Mutating a nanobody against bacterial ribosomal protein bL21

A leucine on a loop of bL21, a protein of the bacterial large ribosomal subunit, marks this site: the starting nanobody touches it from both CDR1 and CDR2.

Target sequence: MFAVIKTGGKQYKVAENDVIAVETLGVEPGATVEFEPLMVGTADGVKIGAPVVAGAKVTAEVVDLVRTRRVLIFKKTRRKGYRRLNGHRQSLAKIRVTSISA

Starting nanobody: EVQLVESGGGLVQPGGSLRLSCAASGFTYKYYRDSWVRQAPGKGLEWIGRIVDEYIKAYNPSLKSLVTISRDNSKNTLYLQMNSLRAEDTATYYCARDEGYYDEDSGYFYYEEEYWGQGTTVTVSS

Structure prediction before any mutation:
């Protein structure tokens, strides 16, 4: 069984116990995350959502946060003063898929 | 003017249920991460859960069995359903919104503005 989830503007094909890196949801490790998938593949066939598969759920746990140093501290080039050159970092979260239900 | 207004607080008996609402208005961006947070008297802030869009929810695992977060986009309203309430759930409950934008140059979403409501008080007492 697999599902397709969308988070952070990207789609991920996942199965139970997969670990993927996604844009952080602003949550701490140990948090439980639930997705309504765009698609679920089972032995009986594929369900495709419009836009999501109603009643389907992908559950995951946040296992770690991974910071990237490449996040641009960049707030519309000519407007730096209002935002005070904050040290913005793009964080990724590693999540482990714990279950997929259709 | 952006606003978040919580409502639905009050006195409830132990074992009872309560649904809190958070009405949002005046926001012009379309990328939101919405959260419920509570503060018991004399304690720090405790994060309850977050909804990123209508399809992604994250919960504090110690509270997950107690609460359900939802959002009605047609009413621009965030909800917190709480069940089996206990005296220790007495707190001021806040909603918060991170308003974000998509940066085409980096290909990432950025959430730089955080807005808070004024809170609604829940008292769980006999």

Numbering runs sequentially along each chain, not by an antibody scheme, and residues are the nanobody's unless marked as the target's. The leucine is target L25, contacted by R33, R50, V52 and I56. Nearby, Y55, K57 and Y59 form backbone hydrogen bonds with target E36, E34 and T32, while CDR3 reaches target G8, E23 and Q90.

All structures and binding outcomes here are computed, not measured. Each round mutates the best design so far, the incumbent, and is judged against it.

Round 1. R33→M/V52→I is predicted to diminish binding sharply. Both original side chains lie against target L25, and the mutant cannot be placed reliably on the target. With two simultaneous mutations, neither can be singled out.

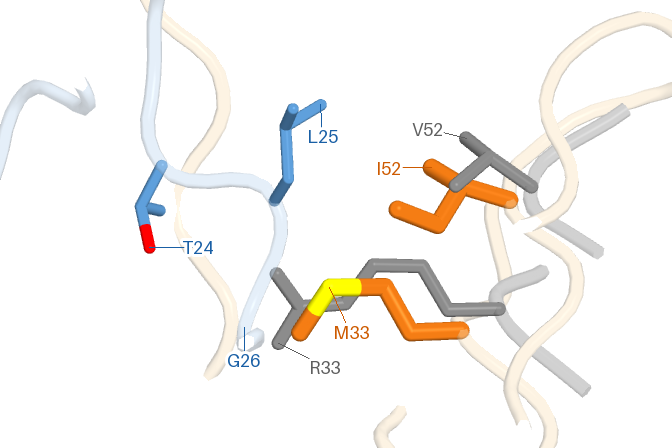
R33→M/V52→I beside target T24, L25 and G26, with old side chains in gray, new ones in orange and target residues in blue. Only one of the repeated predictions is pictured each time, with dashes for its possible hydrogen bonds; the text counts only contacts that most of the models share.

Round 2. R33→Q/E113→W is predicted to be very harmful. R33 touches target L25, whereas E113 in CDR3 has no consistent partner, and no dependable binding mode emerges for the mutant. Losing R33 is the common thread with round 1, though not a proven cause.

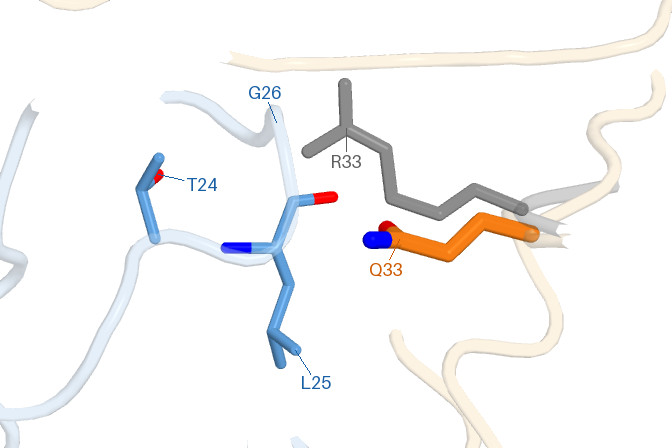
R33→Q overlaid on the incumbent's pose, near target T24, L25 and G26.

Round 3. Y55→R is predicted to diminish binding. The arginine gains a salt bridge to target E36 but loses the backbone hydrogen bond to it, along with contact to target P51. Charge pairing apparently cannot replace a ring resting on a nonpolar patch.

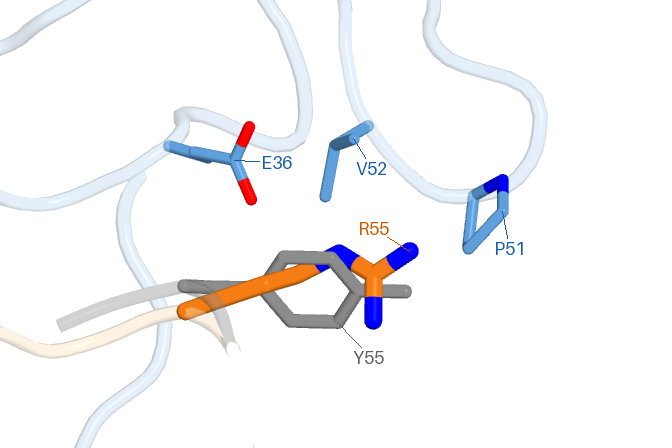
Y55→R with target E36, P51 and V52.

Round 4. Y108→W is predicted to be harmless but no improvement, so the incumbent stays. The larger CDR3 ring keeps target E23 and Q90 and adds target L92, while R50 loses its hydrogen bond to target G26. Gain and loss may cancel.

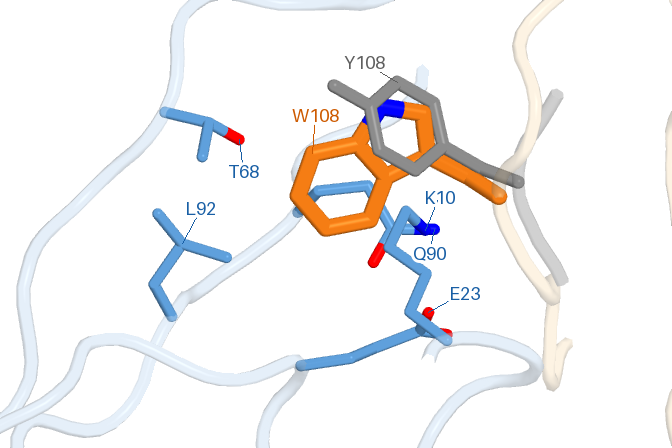
Y108→W with target E23, Q90 and L92.

Round 5. With E54→N/Y55→F, predicted binding is essentially unchanged, and neither mutation is kept. Position 54 only grazes target E36 either way. Phenylalanine preserves the tyrosine's backbone bond and its contacts with target E36, P51 and V52, suggesting that the hydroxyl is dispensable.

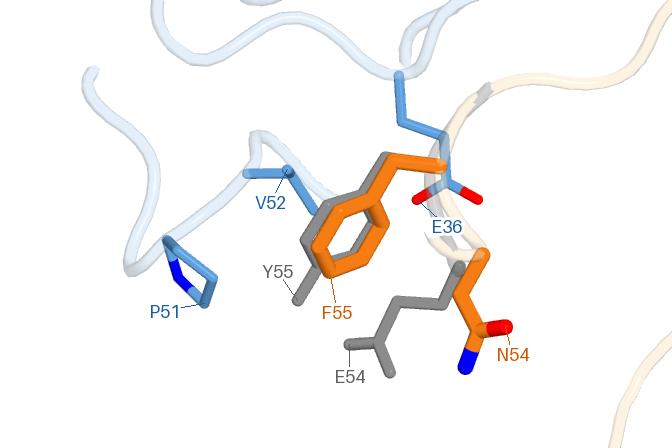
E54→N/Y55→F beside target E36, P51 and V52.

Round 6. V52→I/Y110→I is predicted to boost binding, and both mutations enter the incumbent. I52 still meets target L25, now with an extra carbon. In CDR3, I110 gives up target V71 and only brushes target H88; elsewhere, I56 loses target L25. These contacts do not explain the gain or show which mutation supplies it.

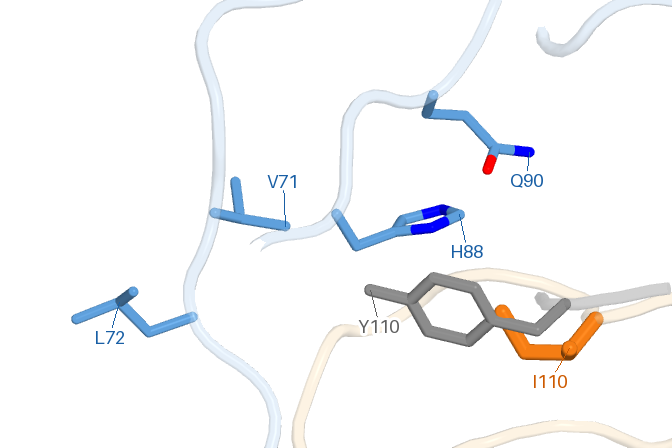
Y110→I with target V71, H88 and Q90.

Round 7. R33→L is predicted to diminish binding greatly. In this incumbent R33 only skims target T24, L25 and G26, yet replacing it alone leaves no credible complex. The arginine may support the neighboring binder loops, but its light contacts do not account for the effect.

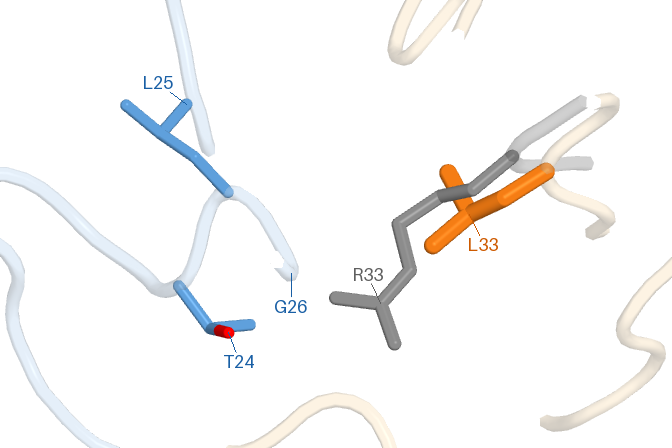
R33→L next to target T24, L25 and G26.

Round 8. F109→R is predicted to be harmful. The CDR3 phenylalanine covers target G8 and G9; arginine keeps only the former and adds a hydrogen bond from its backbone to target E23. A flat ring may suit the exposed backbone of glycines better than a flexible chain does.

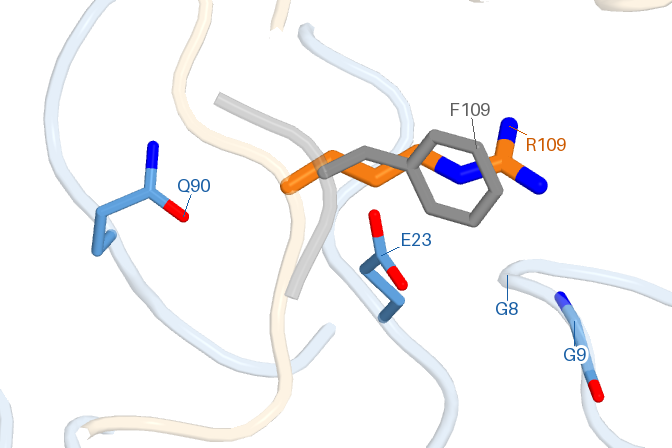
F109→R with target G8, G9 and E23.

Round 9. I56→Q is predicted to be severely harmful. The isoleucine nestles against target T7 and F35, and the mutant's placement becomes uncertain. Burying a polar amide in this largely nonpolar spot is probably costly.

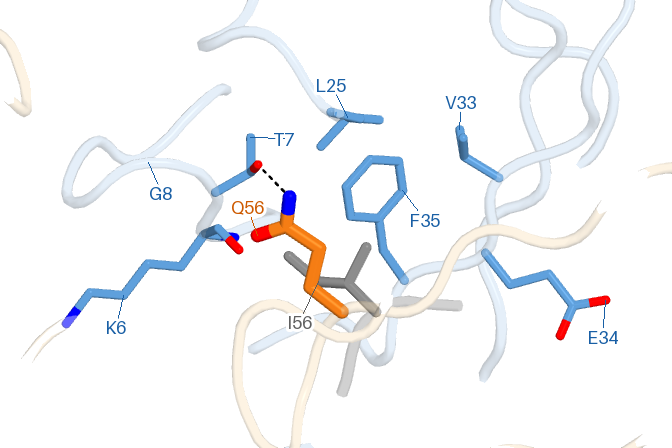
I56→Q among target T7, L25 and F35.

Round 10. Together, I52→F/Y55→Q are predicted to diminish binding. F52 retains contact with target L25, but Q55 loses the backbone bond to target E36 and the packing against target P51 and V52. That echoes round 3, although F52 could contribute too.

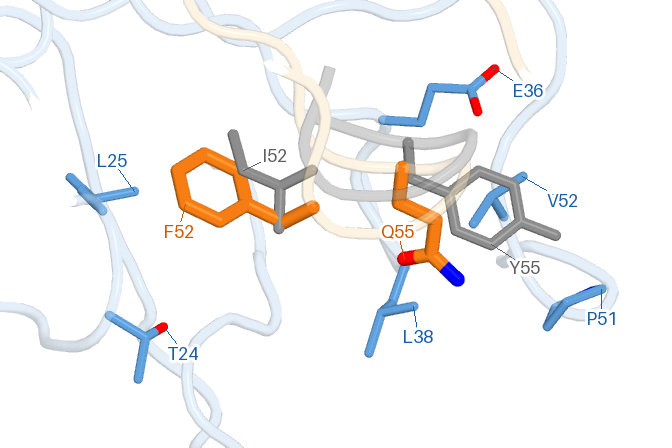
I52→F/Y55→Q with target L25, E36, P51 and V52.

Round 11. K57→Y/Y108→T is predicted to be harmful. Y57 keeps the backbone bond to target E34 and adds contact with target E36. The short T108 reaches target Q90 but no longer target E23, and K64 loses target T32. The losses plausibly outweigh the gain, with neither mutation isolated.

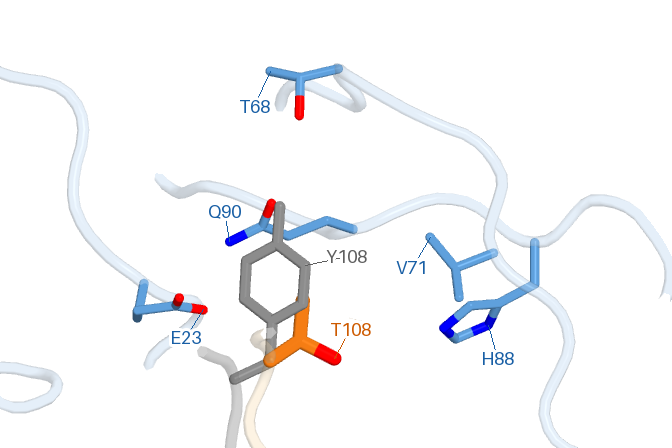
Y108→T near target E23, H88 and Q90.

Round 12. R50→P is predicted to diminish binding drastically. This CDR2 arginine hydrogen-bonds to the backbone of target L25 and G26, and the mutant finds no convincing fit. Proline cannot donate those bonds and may also distort its own strand.

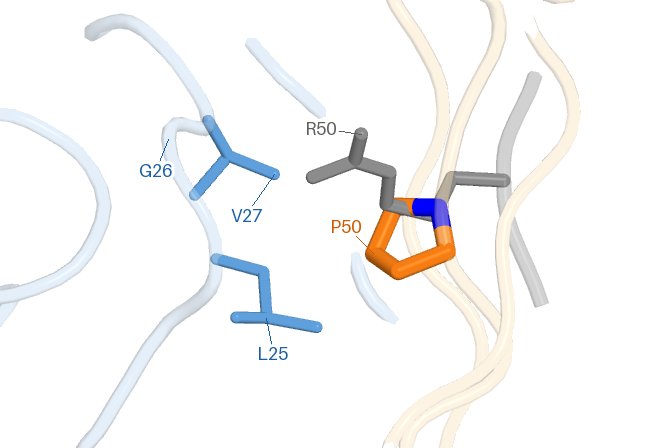
R50→P beside target L25, G26 and V27.

Round 13. K57→L/Y59→T is predicted to be very harmful. The backbone bonds to target E34 and T32 both survive, and L57 now touches target E34 while K64 stops packing against it. Such modest changes leave the large drop unexplained, but suggest that backbone pairing alone is insufficient.

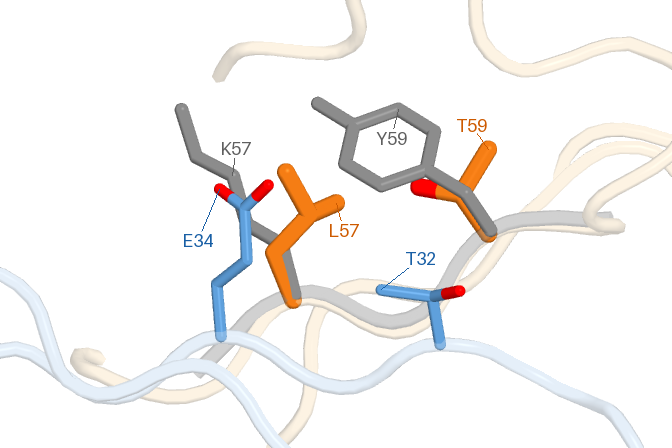
K57→L/Y59→T with target T32 and E34.

Round 14. A58→I/Y108→R is predicted to diminish binding steeply. A58 sits against target V33 and Y108 against target E23 and Q90; the mutant's contacts cannot be assigned reliably. Isoleucine might crowd the paired strands, or arginine might be a poor substitute for the ring.

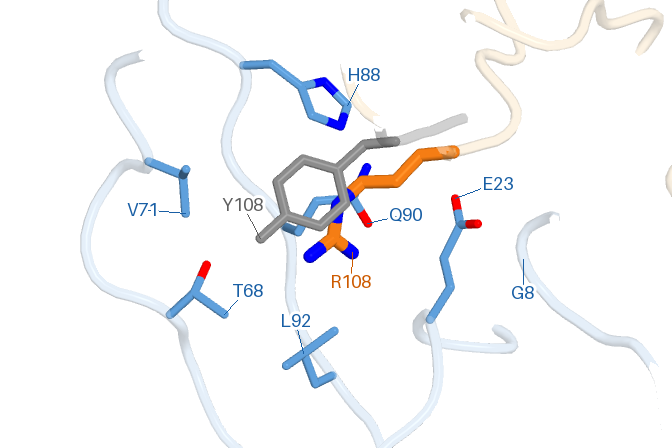
Y108→R among target E23, Q90 and L92.

Round 15. R50→W is predicted to be highly harmful. No trustworthy arrangement replaces the one in which arginine bonds to target L25 and G26. Since a bulky aromatic and proline both fare badly, arginine's reach and hydrogen-bond donors probably matter.

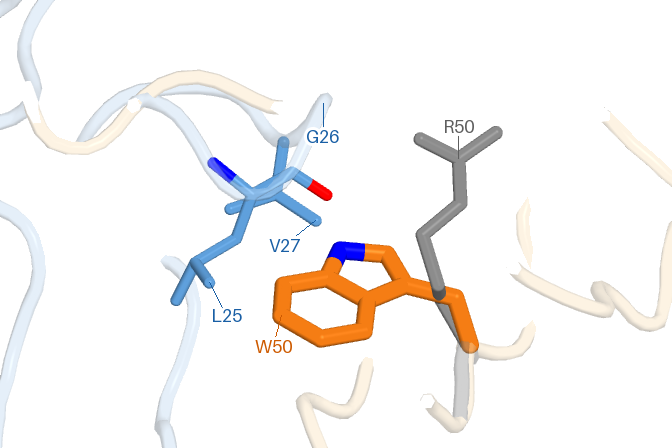
R50→W overlaid on the incumbent's pose, with target L25, G26 and V27.

Round 16. For Y55→W/I56→N, the prediction is greatly diminished binding. Y55 normally rests on target P51 and V52, and I56 on target T7 and F35, but the mutant has no well-defined position. Round 9 makes the polar N56 a suspect without clearing W55.

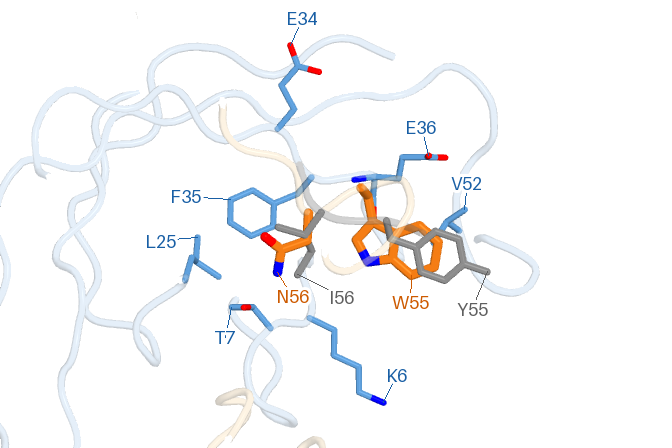
Y55→W/I56→N overlaid on the incumbent's pose, near target T7, F35, E36 and V52.

Round 17. I56→M/I110→Y is predicted to be harmful. M56 keeps target T7 and F35 and adds target V33, while the restored Y110 leans on target H88. D53 gains a hydrogen bond to target T7, but Y55 trades its packing against target E36 and P51 for target K6. That shift may outweigh the added contacts, and either mutation could be responsible.

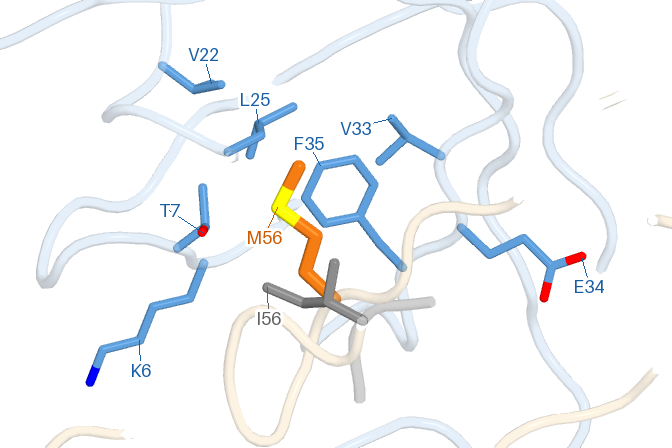
I56→M with target T7, V33 and F35.

Round 18. K57→E/S106→R is predicted to diminish binding heavily. K57 pairs with the backbone of target E34, S106 in CDR3 hardly reaches target I73, and the mutant complex is too uncertain to read. Repulsion between E57 and target E34 and E36 is plausible, though R106 is not tested alone.

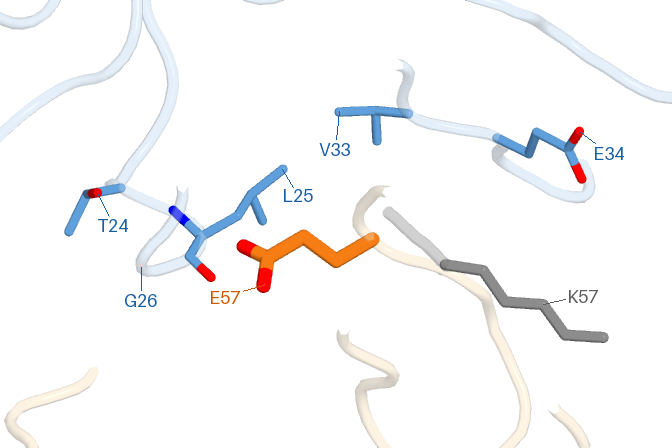
K57→E overlaid on the incumbent's pose, near target V33 and E34.

Round 19. F109→H is predicted to be helpful and joins the incumbent. Histidine loses target G9 but stays on target G8, and it contacts target E23, hydrogen-bonding through both backbone and side chain. A58 also gains target V27, and Y108 gains target L92. Unlike arginine, histidine seems to supply a polar partner while preserving a compact ring.

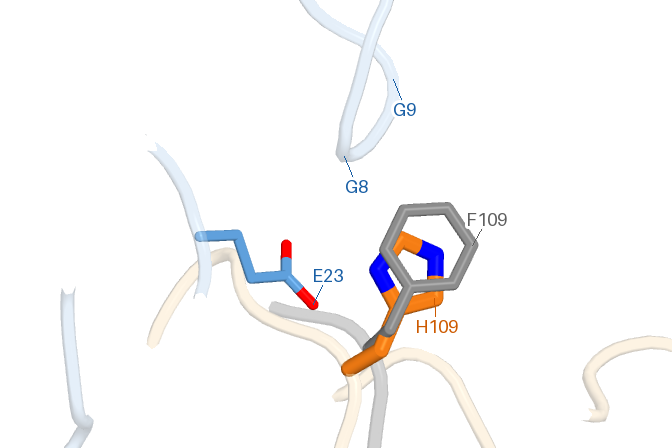
F109→H with target G8, G9 and E23.

The best design overall carries V52→I/F109→H/Y110→I. It is predicted to bind far better than the start, with moderate confidence in the modelled interface.

Final nanobody: EVQLVESGGGLVQPGGSLRLSCAASGFTYKYYRDSWVRQAPGKGLEWIGRIIDEYIKAYNPSLKSLVTISRDNSKNTLYLQMNSLRAEDTATYYCARDEGYYDEDSGYHIYEEEYWGQGTTVTVSS

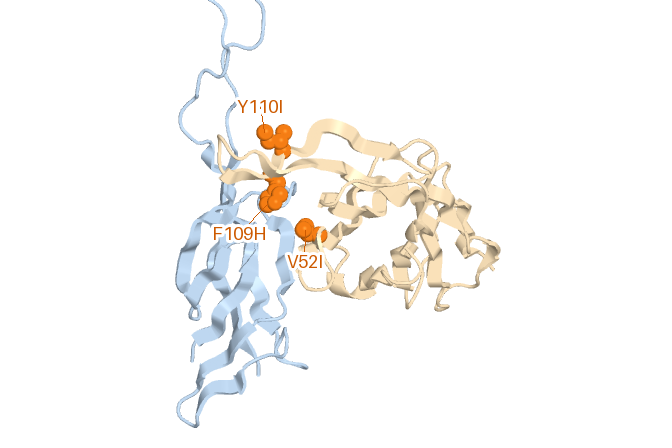
The final complex, with the target in pale blue, the nanobody in pale orange and the side chains of V52→I/F109→H/Y110→I as orange spheres.

Against this target, the predictions favor a CDR2 that pairs its backbone with target T32, E34 and E36, backed by suitable side chains: a tyrosine or phenylalanine ring at 55 for target P51 and V52, and nonpolar isoleucine at 56 for target T7 and F35. K57, A58 and Y59 are best retained, although they are only changed in double mutants. Framework W47, P61 and K64 add contacts, including a salt bridge from K64 to target E34, but go untested.

Around target L25, the predictions favor arginine at both 33 and 50, with an aliphatic residue at 52; isoleucine there is favored together with I110. In CDR3 they favor an aromatic at 108 and histidine at 109, facing target E23. They argue against replacing either arginine, putting an amide at 56, or swapping the rings at 55 and 109 for flexible polar chains, even where a new salt bridge or hydrogen bond appears.